Mutating a nanobody against cyanophage Pam3 gp18

The target was the cyanophage baseplate Pam3 plug gp18 domain-containing protein: MAYNITVPDDENSVQTVTLGGTTFRLGLKYKARTQRWYLSLYDNDDNPLLTEKKLVDGQSITGLWDIEGMFGEIFCERSYGTDIYPSRDTLGIDKPFNLVYYTAEEMSWILRL

The starting nanobody, numbered sequentially along its chain, was: AVQLQASGGGFVQPGGSLRLSCAASGFDINDYAMGWFRQAPGKEREFVSAILTNVNLKYYADSVKGRFTISRDNSKNTVYLQMNSLRAEDTATYYCAAGLGPGPRREEYYEYWGQGTQVTVSS

Backbone model:
């Protein structure tokens, strides 16, 4: 089942998420200099698994990386509008851009194309 | 067998409203992205709206945002498209579709398609 990841109203946050039965620490940072959001992922011992990947509409954040225990993928997806990057105030639940985790089963559909 | 039955199309004057229905059988809409696409004669099929039903995340083409509302009724395994403030450029055949992958706005990620229902907006 797809999962909509909560985005705190903070320019810098870390949260614990369970994705596909594996627990991760997920960091989100807005960098005012670039005007972009970045996602980092850590294991439970805070070892980095993915560092500061830029959020872009329609691109898998995790798809280029073989992340232990993550069998699905995280996407940044725009639900309306025309921008390709979320701004400071447009990322989160009830906002134009959302972080969505798709399971391995859901991802397997793409591989059949 | 998987089937999608789109209905609710018709003739309407500009500024009017219609509600389209997409009844699904053979699968649970909560397991899928459910989408609406439309095609006018001589044009490419285009995205209108979609819902990731299990998380109630709703997607809209910029041209319909604020006028159209996608919704669902889980007890009827049905998705609806409420179309308000209709314009002549909304005239098209409207198709509902179901898919599993990311990118609910992309038609290539939809496996199952209904037959379509005609919407005509004319003065």
């Amino acid at each position: 089942m797809a999962y909509n990841i909560t985005v705190p109203d903070d320019e810098n946050s870390v949260q614990t998420v369970t994705l596909g039965g594996t627990t991760f620490r997920l960091g989100l940072k807005y960098k005012a200099r670039t005007q972009r959001w970045y996602l980092s992922l850590y294991d439970n011992d805070d070892n980095p698994l993915l560092t500061e990947k830029k959020l872009v509409d329609g691109q898998s954040i995790t798809g280029l990386w073989d992340i232990e225990g993550m069998f699905g993928e995280i996407f940044c997806e725009r639900s309306y509008g025309t921008d390709i990057y979320p701004s400071r105030d447009t990322l989160g639940i009830d906002k134009p851009f959302n972080l969505v985790y798709y399971t391995a089963e859901e991802m397997s559909w793409i591989l059949r194309l | 067998a998987v089937q999608l039955q789109a209905s609710g199309g018709g003739f309407v004057q500009p500024g009017g409203s219609l509600r389209l229905s997409c009844a699904a059988s053979g699968f649970d809409i909560n397991d899928y992205a459910m989408g609406w696409f439309r095609q006018a004669p001589g044009k490419e099929r285009e995205f209108v709206s979609a819902i990731l039903t299990n998380v109630n995340l709703k997607y809209y083409a910029d041209s319909v945002k604020g006028r159209f509302t996608i919704s669902r009724d889980n007890s009827k395994n049905t998705v609806y498209l409420q179309m308000n403030s209709l314009r002549a450029e909304d005239t098209a055949t409207y198709y509902c579709a179901a898919g599993l992958g990311p990118g609910p706005r992309r038609e290539e990620y939809y496996e199952y398609w209904g037959q379509g229902t005609q919407v005509t907006v004319s003065s």

All structures and outcomes here were predicted by computer, and none was tested experimentally.

The first variant, G101F in CDR3, showed a large loss of predicted affinity against the starting design, which served as the template. Gly101 had only grazed target Tyr102, Glu106 and Trp109. Phenylalanine gave no reliable binding geometry, perhaps because its ring did not fit or the loop needed glycine's flexibility.

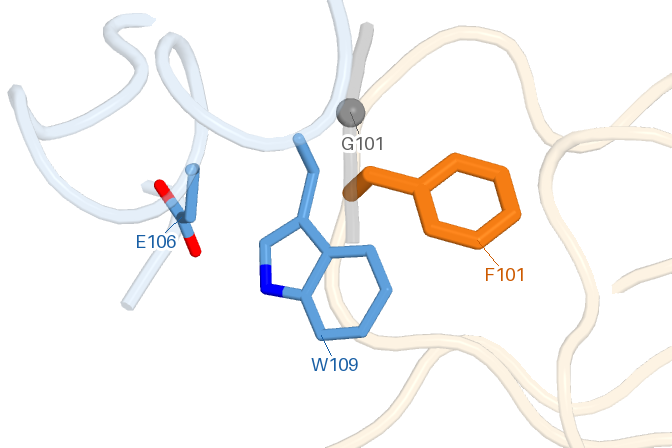
G101F near target Glu106 and Trp109, with the old residue in gray, the new in orange and the target's in blue. Here and below, any dashes link polar atoms that lie close in one sampled model; a bond that most other predictions lack is treated as absent in the text.

The G101K variant was predicted to be a far worse binder than the template. It too could not be placed with confidence. Since a flexible, charged chain fared as poorly as an aromatic ring, the position probably required glycine's small size or backbone freedom.

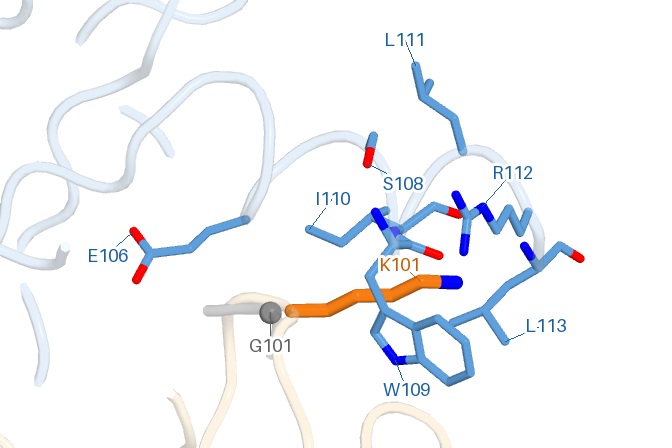
G101K laid onto the template's pose, with target Glu106 and Ser108 through Leu113.

The binder bearing L57H in CDR2 underperformed the template in predicted binding. Leu57 had rested against target Asn98, whereas histidine left the complex uncertain. A flat, polar ring may have been a poor substitute for leucine's aliphatic surface, even beside a polar partner.

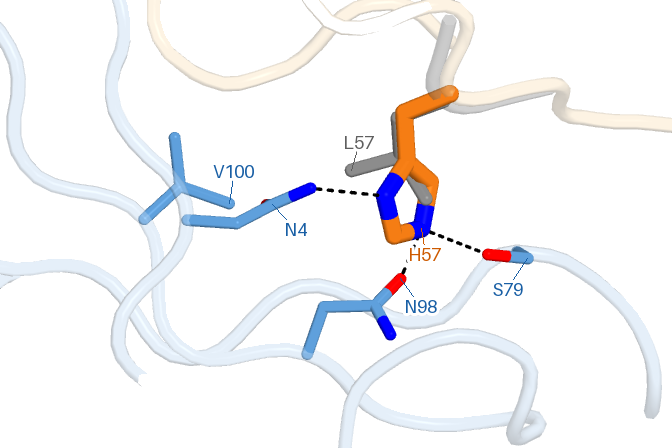
L57H with target Asn4, Ser79, Asn98 and Val100.

Variant L100R in CDR3 brought a gain in predicted affinity and became the template. Leu100 had packed against target Trp109. Arginine kept that contact and also reached target Glu105, forming a salt bridge. Its long aliphatic stem apparently did the work of leucine while its charged tip added an interaction.

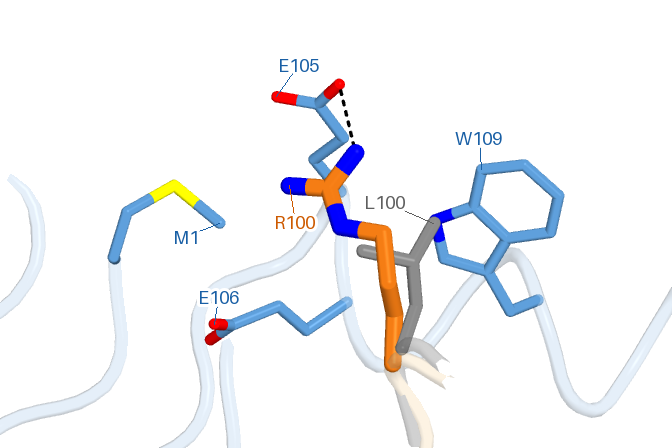
L100R with target Met1, Glu105, Glu106 and Trp109.

The P102G variant was modelled as a much weaker binder than this new template. Pro102 in CDR3 had nestled among target Phe75, Tyr102, Met107 and Ile110, and glycine yielded no dependable pose. Removing the ring probably both vacated this hydrophobic patch and loosened the loop.

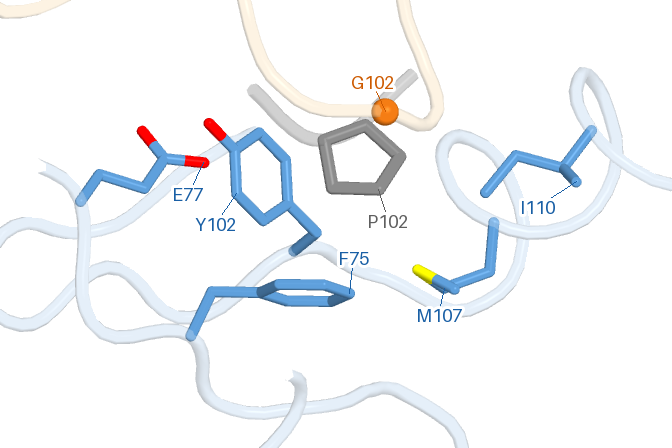
P102G laid onto the template's pose, with target Phe75, Glu77, Tyr102, Met107 and Ile110.

The binder carrying L52K in CDR2 fell far below the template in computed affinity. Leu52 had lain against target Ala2 and Tyr102, but the lysine variant had no well-defined placement. Burying a charge against these uncharged residues would likely cost hydration without supplying a salt bridge.

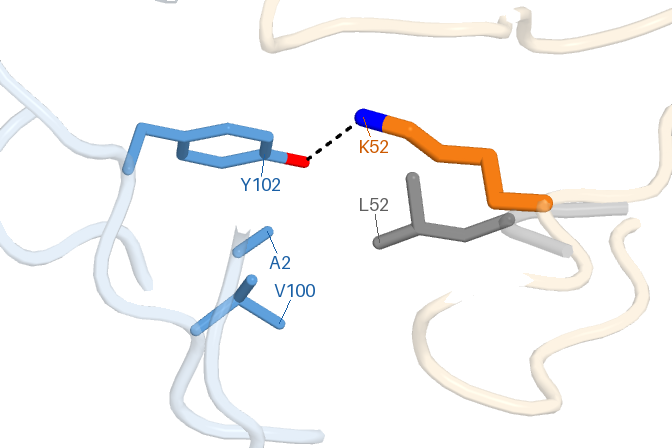
L52K with target Ala2, Val100 and Tyr102.

Variant P104L in CDR3 caused a steep drop in predicted affinity. Pro104 had made only glancing contact with target Glu77 and Tyr102, so its contacts did not explain why leucine left the pose unresolved. Proline may instead have held the loop in shape.

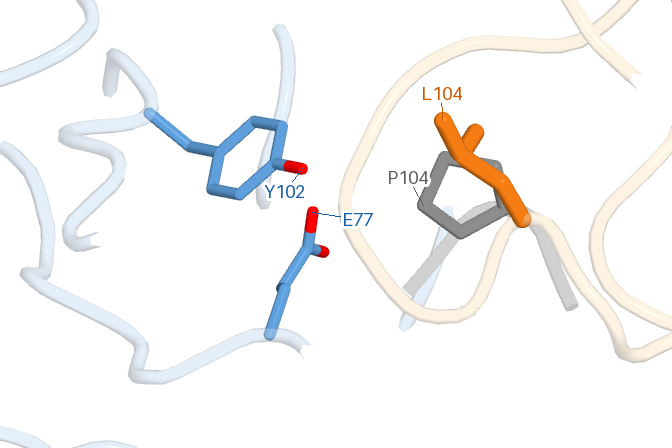
P104L with target Glu77 and Tyr102.

The N54F variant was expected to bind far less well than the template. Asn54 in CDR2 had touched target Met1 and hydrogen-bonded to the backbone of target Ala2. No convincing complex emerged with phenylalanine, whose side chain cannot make that bond and may have crowded the target's N-terminus.

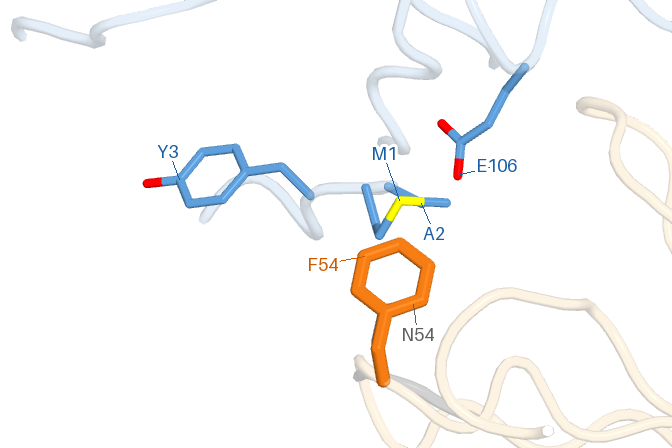
N54F laid onto the template's pose, with target Met1, Ala2, Tyr3 and Glu106.

The binder bearing G103H in CDR3 performed like the template in predicted binding, and the mutation was not kept. Gly103 had hydrogen-bonded through its backbone to target Glu77. Histidine preserved that bond and added contact with target Gly58, suggesting that the backbone mattered more here than the side chain.

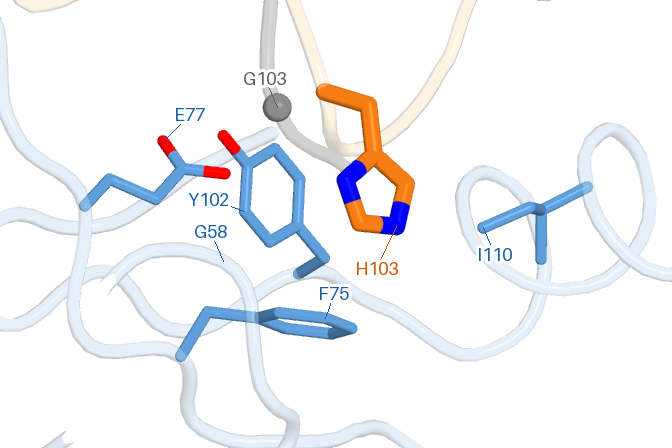
G103H with target Gly58, Phe75, Glu77, Tyr102 and Ile110.

Variant Y59T in CDR2 led to a large loss of computed affinity. Tyr59 had hydrogen-bonded to target Glu77 while lying along target Arg78 and Ser79. Threonine gave no trustworthy pose. Although it also carries a hydroxyl, it was probably too short to span the same surface.

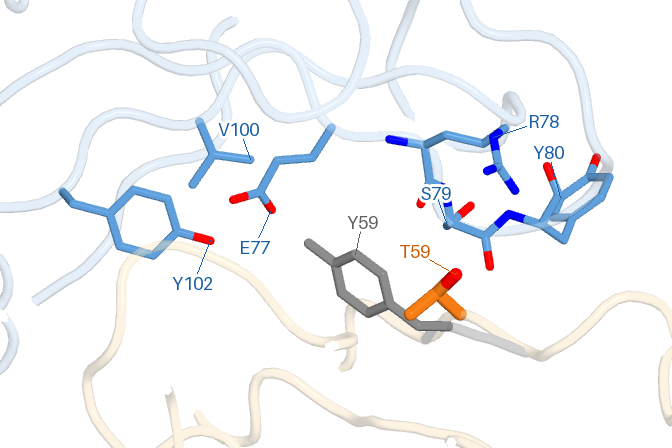
Y59T laid onto the template's pose, with target Glu77 through Tyr80, Val100 and Tyr102.

The E111R variant was a better predicted binder than the template and replaced it. Glu111 in CDR3 had contacted target Trp109, and arginine reached target Leu113 as well. Target Trp109 also gained hydrogen bonds from the backbones of binder Arg100 and Tyr109, and packing from binder Tyr112. Arginine generally suits aromatic neighbors, and the benefit may have come from the whole loop settling around the tryptophan.

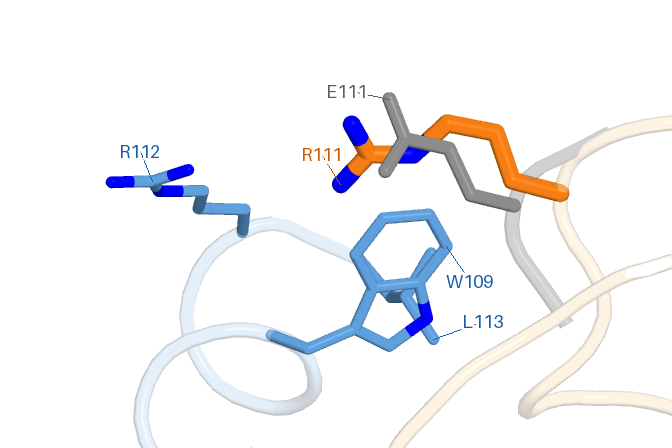
E111R with target Trp109, Arg112 and Leu113.

The binder bearing V55I in CDR2 outperformed the template in modelled affinity, and the mutation was carried forward with L100R/E111R. Val55 had packed against target Tyr3 and Asn4, whereas isoleucine lay against target Ala2. The extra carbon may have improved the fit along the target's N-terminal segment.

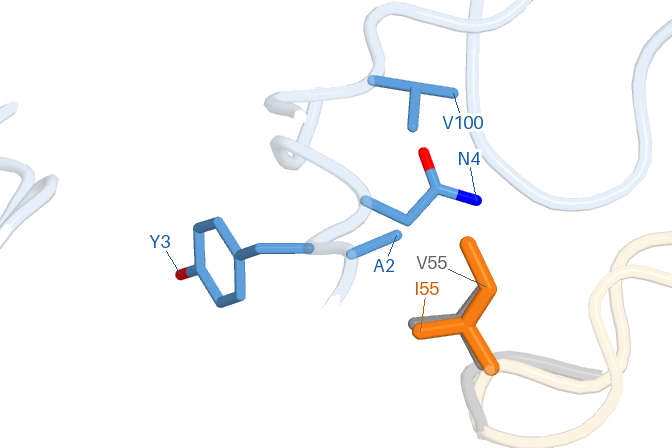
V55I with target Ala2, Tyr3, Asn4 and Val100.

Variant Y59Q lowered predicted affinity and was set aside. Glutamine kept tyrosine's hydrogen bond to target Glu77 and contact with target Ser79, but traded packing against target Arg78 for a bond to its backbone. Binder Asp62 shifted from target Thr82 to Gly81, binder Arg105 gained a bond to the backbone of target Ser79, and binder Tyr109 lost contact with target Leu113. The added hydrogen bonds apparently did not make up for the ring, although glutamine's reach may explain why it cost less than threonine.

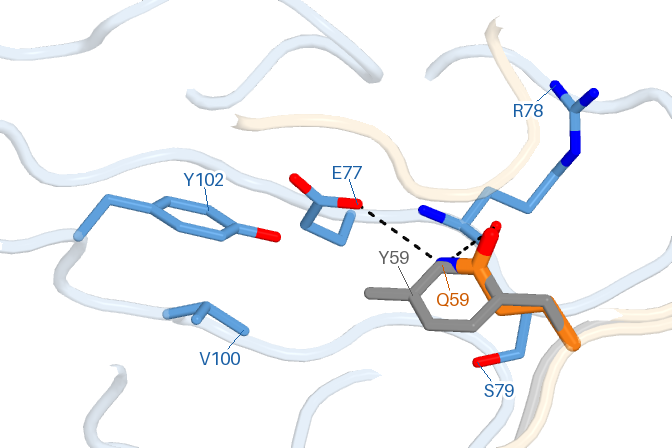
Y59Q with target Glu77, Arg78, Ser79, Val100 and Tyr102.

The Y109I variant was predicted to bind better than the template and took its place. Like the tyrosine, Ile109 in CDR3 bonded through its backbone to target Trp109 and packed against target Ile110, but it no longer reached target Leu113. No new contact explained the gain, though a compact aliphatic group may have fitted the helix more comfortably.

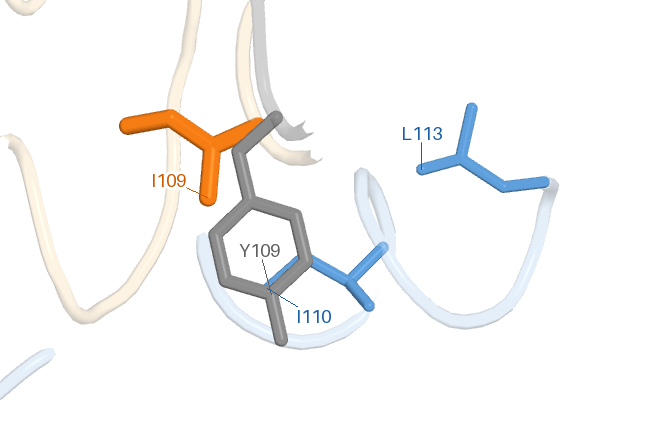
Y109I with target Ile110 and Leu113.

The binder carrying Y32H in CDR1 roughly matched the template in predicted binding and was not adopted. Tyr32 had leaned on target Trp109, which histidine scarcely reached. Meanwhile, target Glu106 gained a salt bridge with binder Arg100 and a hydrogen bond with the backbone of binder Gly101, possibly offsetting the lost packing.

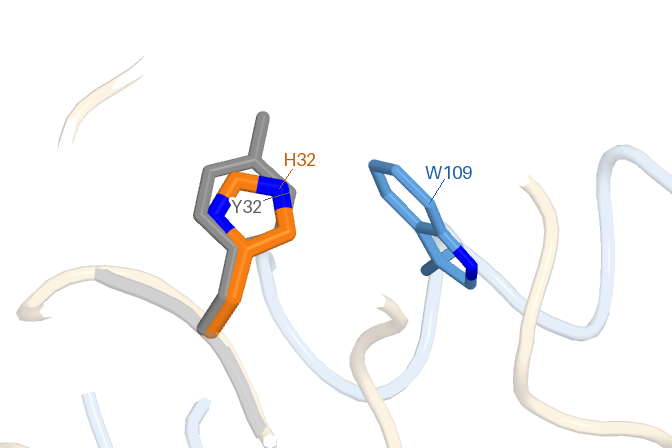
Y32H with target Trp109.

Variant K58N in CDR2 left predicted affinity about the same, so the template stood. Lysine and asparagine each only brushed target Ser79, which suggested that neither length nor charge counted for much at this position.

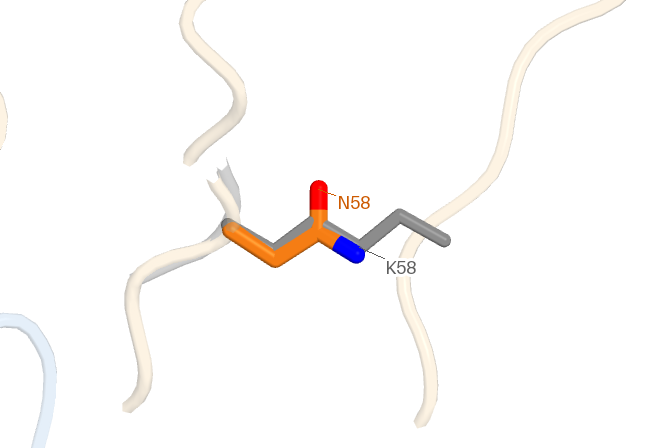
K58N, with no target residue close enough to be drawn.

The best design was V55I/L100R/Y109I/E111R, which had a confidently modelled interface and was predicted to bind far better than the starting nanobody. Its sequence was: AVQLQASGGGFVQPGGSLRLSCAASGFDINDYAMGWFRQAPGKEREFVSAILTNINLKYYADSVKGRFTISRDNSKNTVYLQMNSLRAEDTATYYCAAGRGPGPRREEIYRYWGQGTQVTVSS

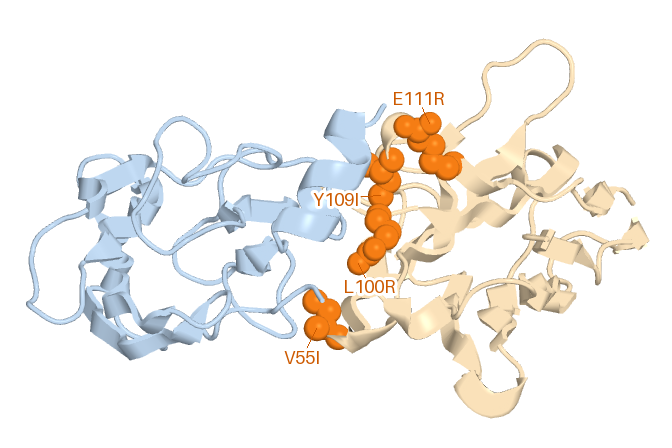
The final complex, with the target in pale blue, the binder in pale orange and the side chains of V55I/L100R/Y109I/E111R as orange spheres.

The predictions favored a binder that gathered around the target's helical Trp109, using Tyr32, Arg100, Arg111, Tyr112 and the backbone of Ile109. Arginine was preferred at binder positions 100 and 111, the former pairing with target Glu105, and isoleucine was preferred to tyrosine against target Ile110. Binder Pro102 covered the hydrophobic patch formed by target Phe75, Tyr102, Met107 and Ile110, with binder Gly101 and Pro104 probably shaping the loop around it.

In CDR2, the predictions favored aliphatic side chains at Leu52, Ile55 and Leu57, a small hydrogen-bonding residue at Asn54, and a tyrosine at position 59 that could both reach target Glu77 and pack along the neighboring residues. They argued against bulk at binder position 101, replacing either CDR3 proline, a positive charge at 52, a ring at 54 or 57, and removing the ring at 59. Binder positions 32, 58 and 103 each tolerated the one substitution tried, without a predicted benefit.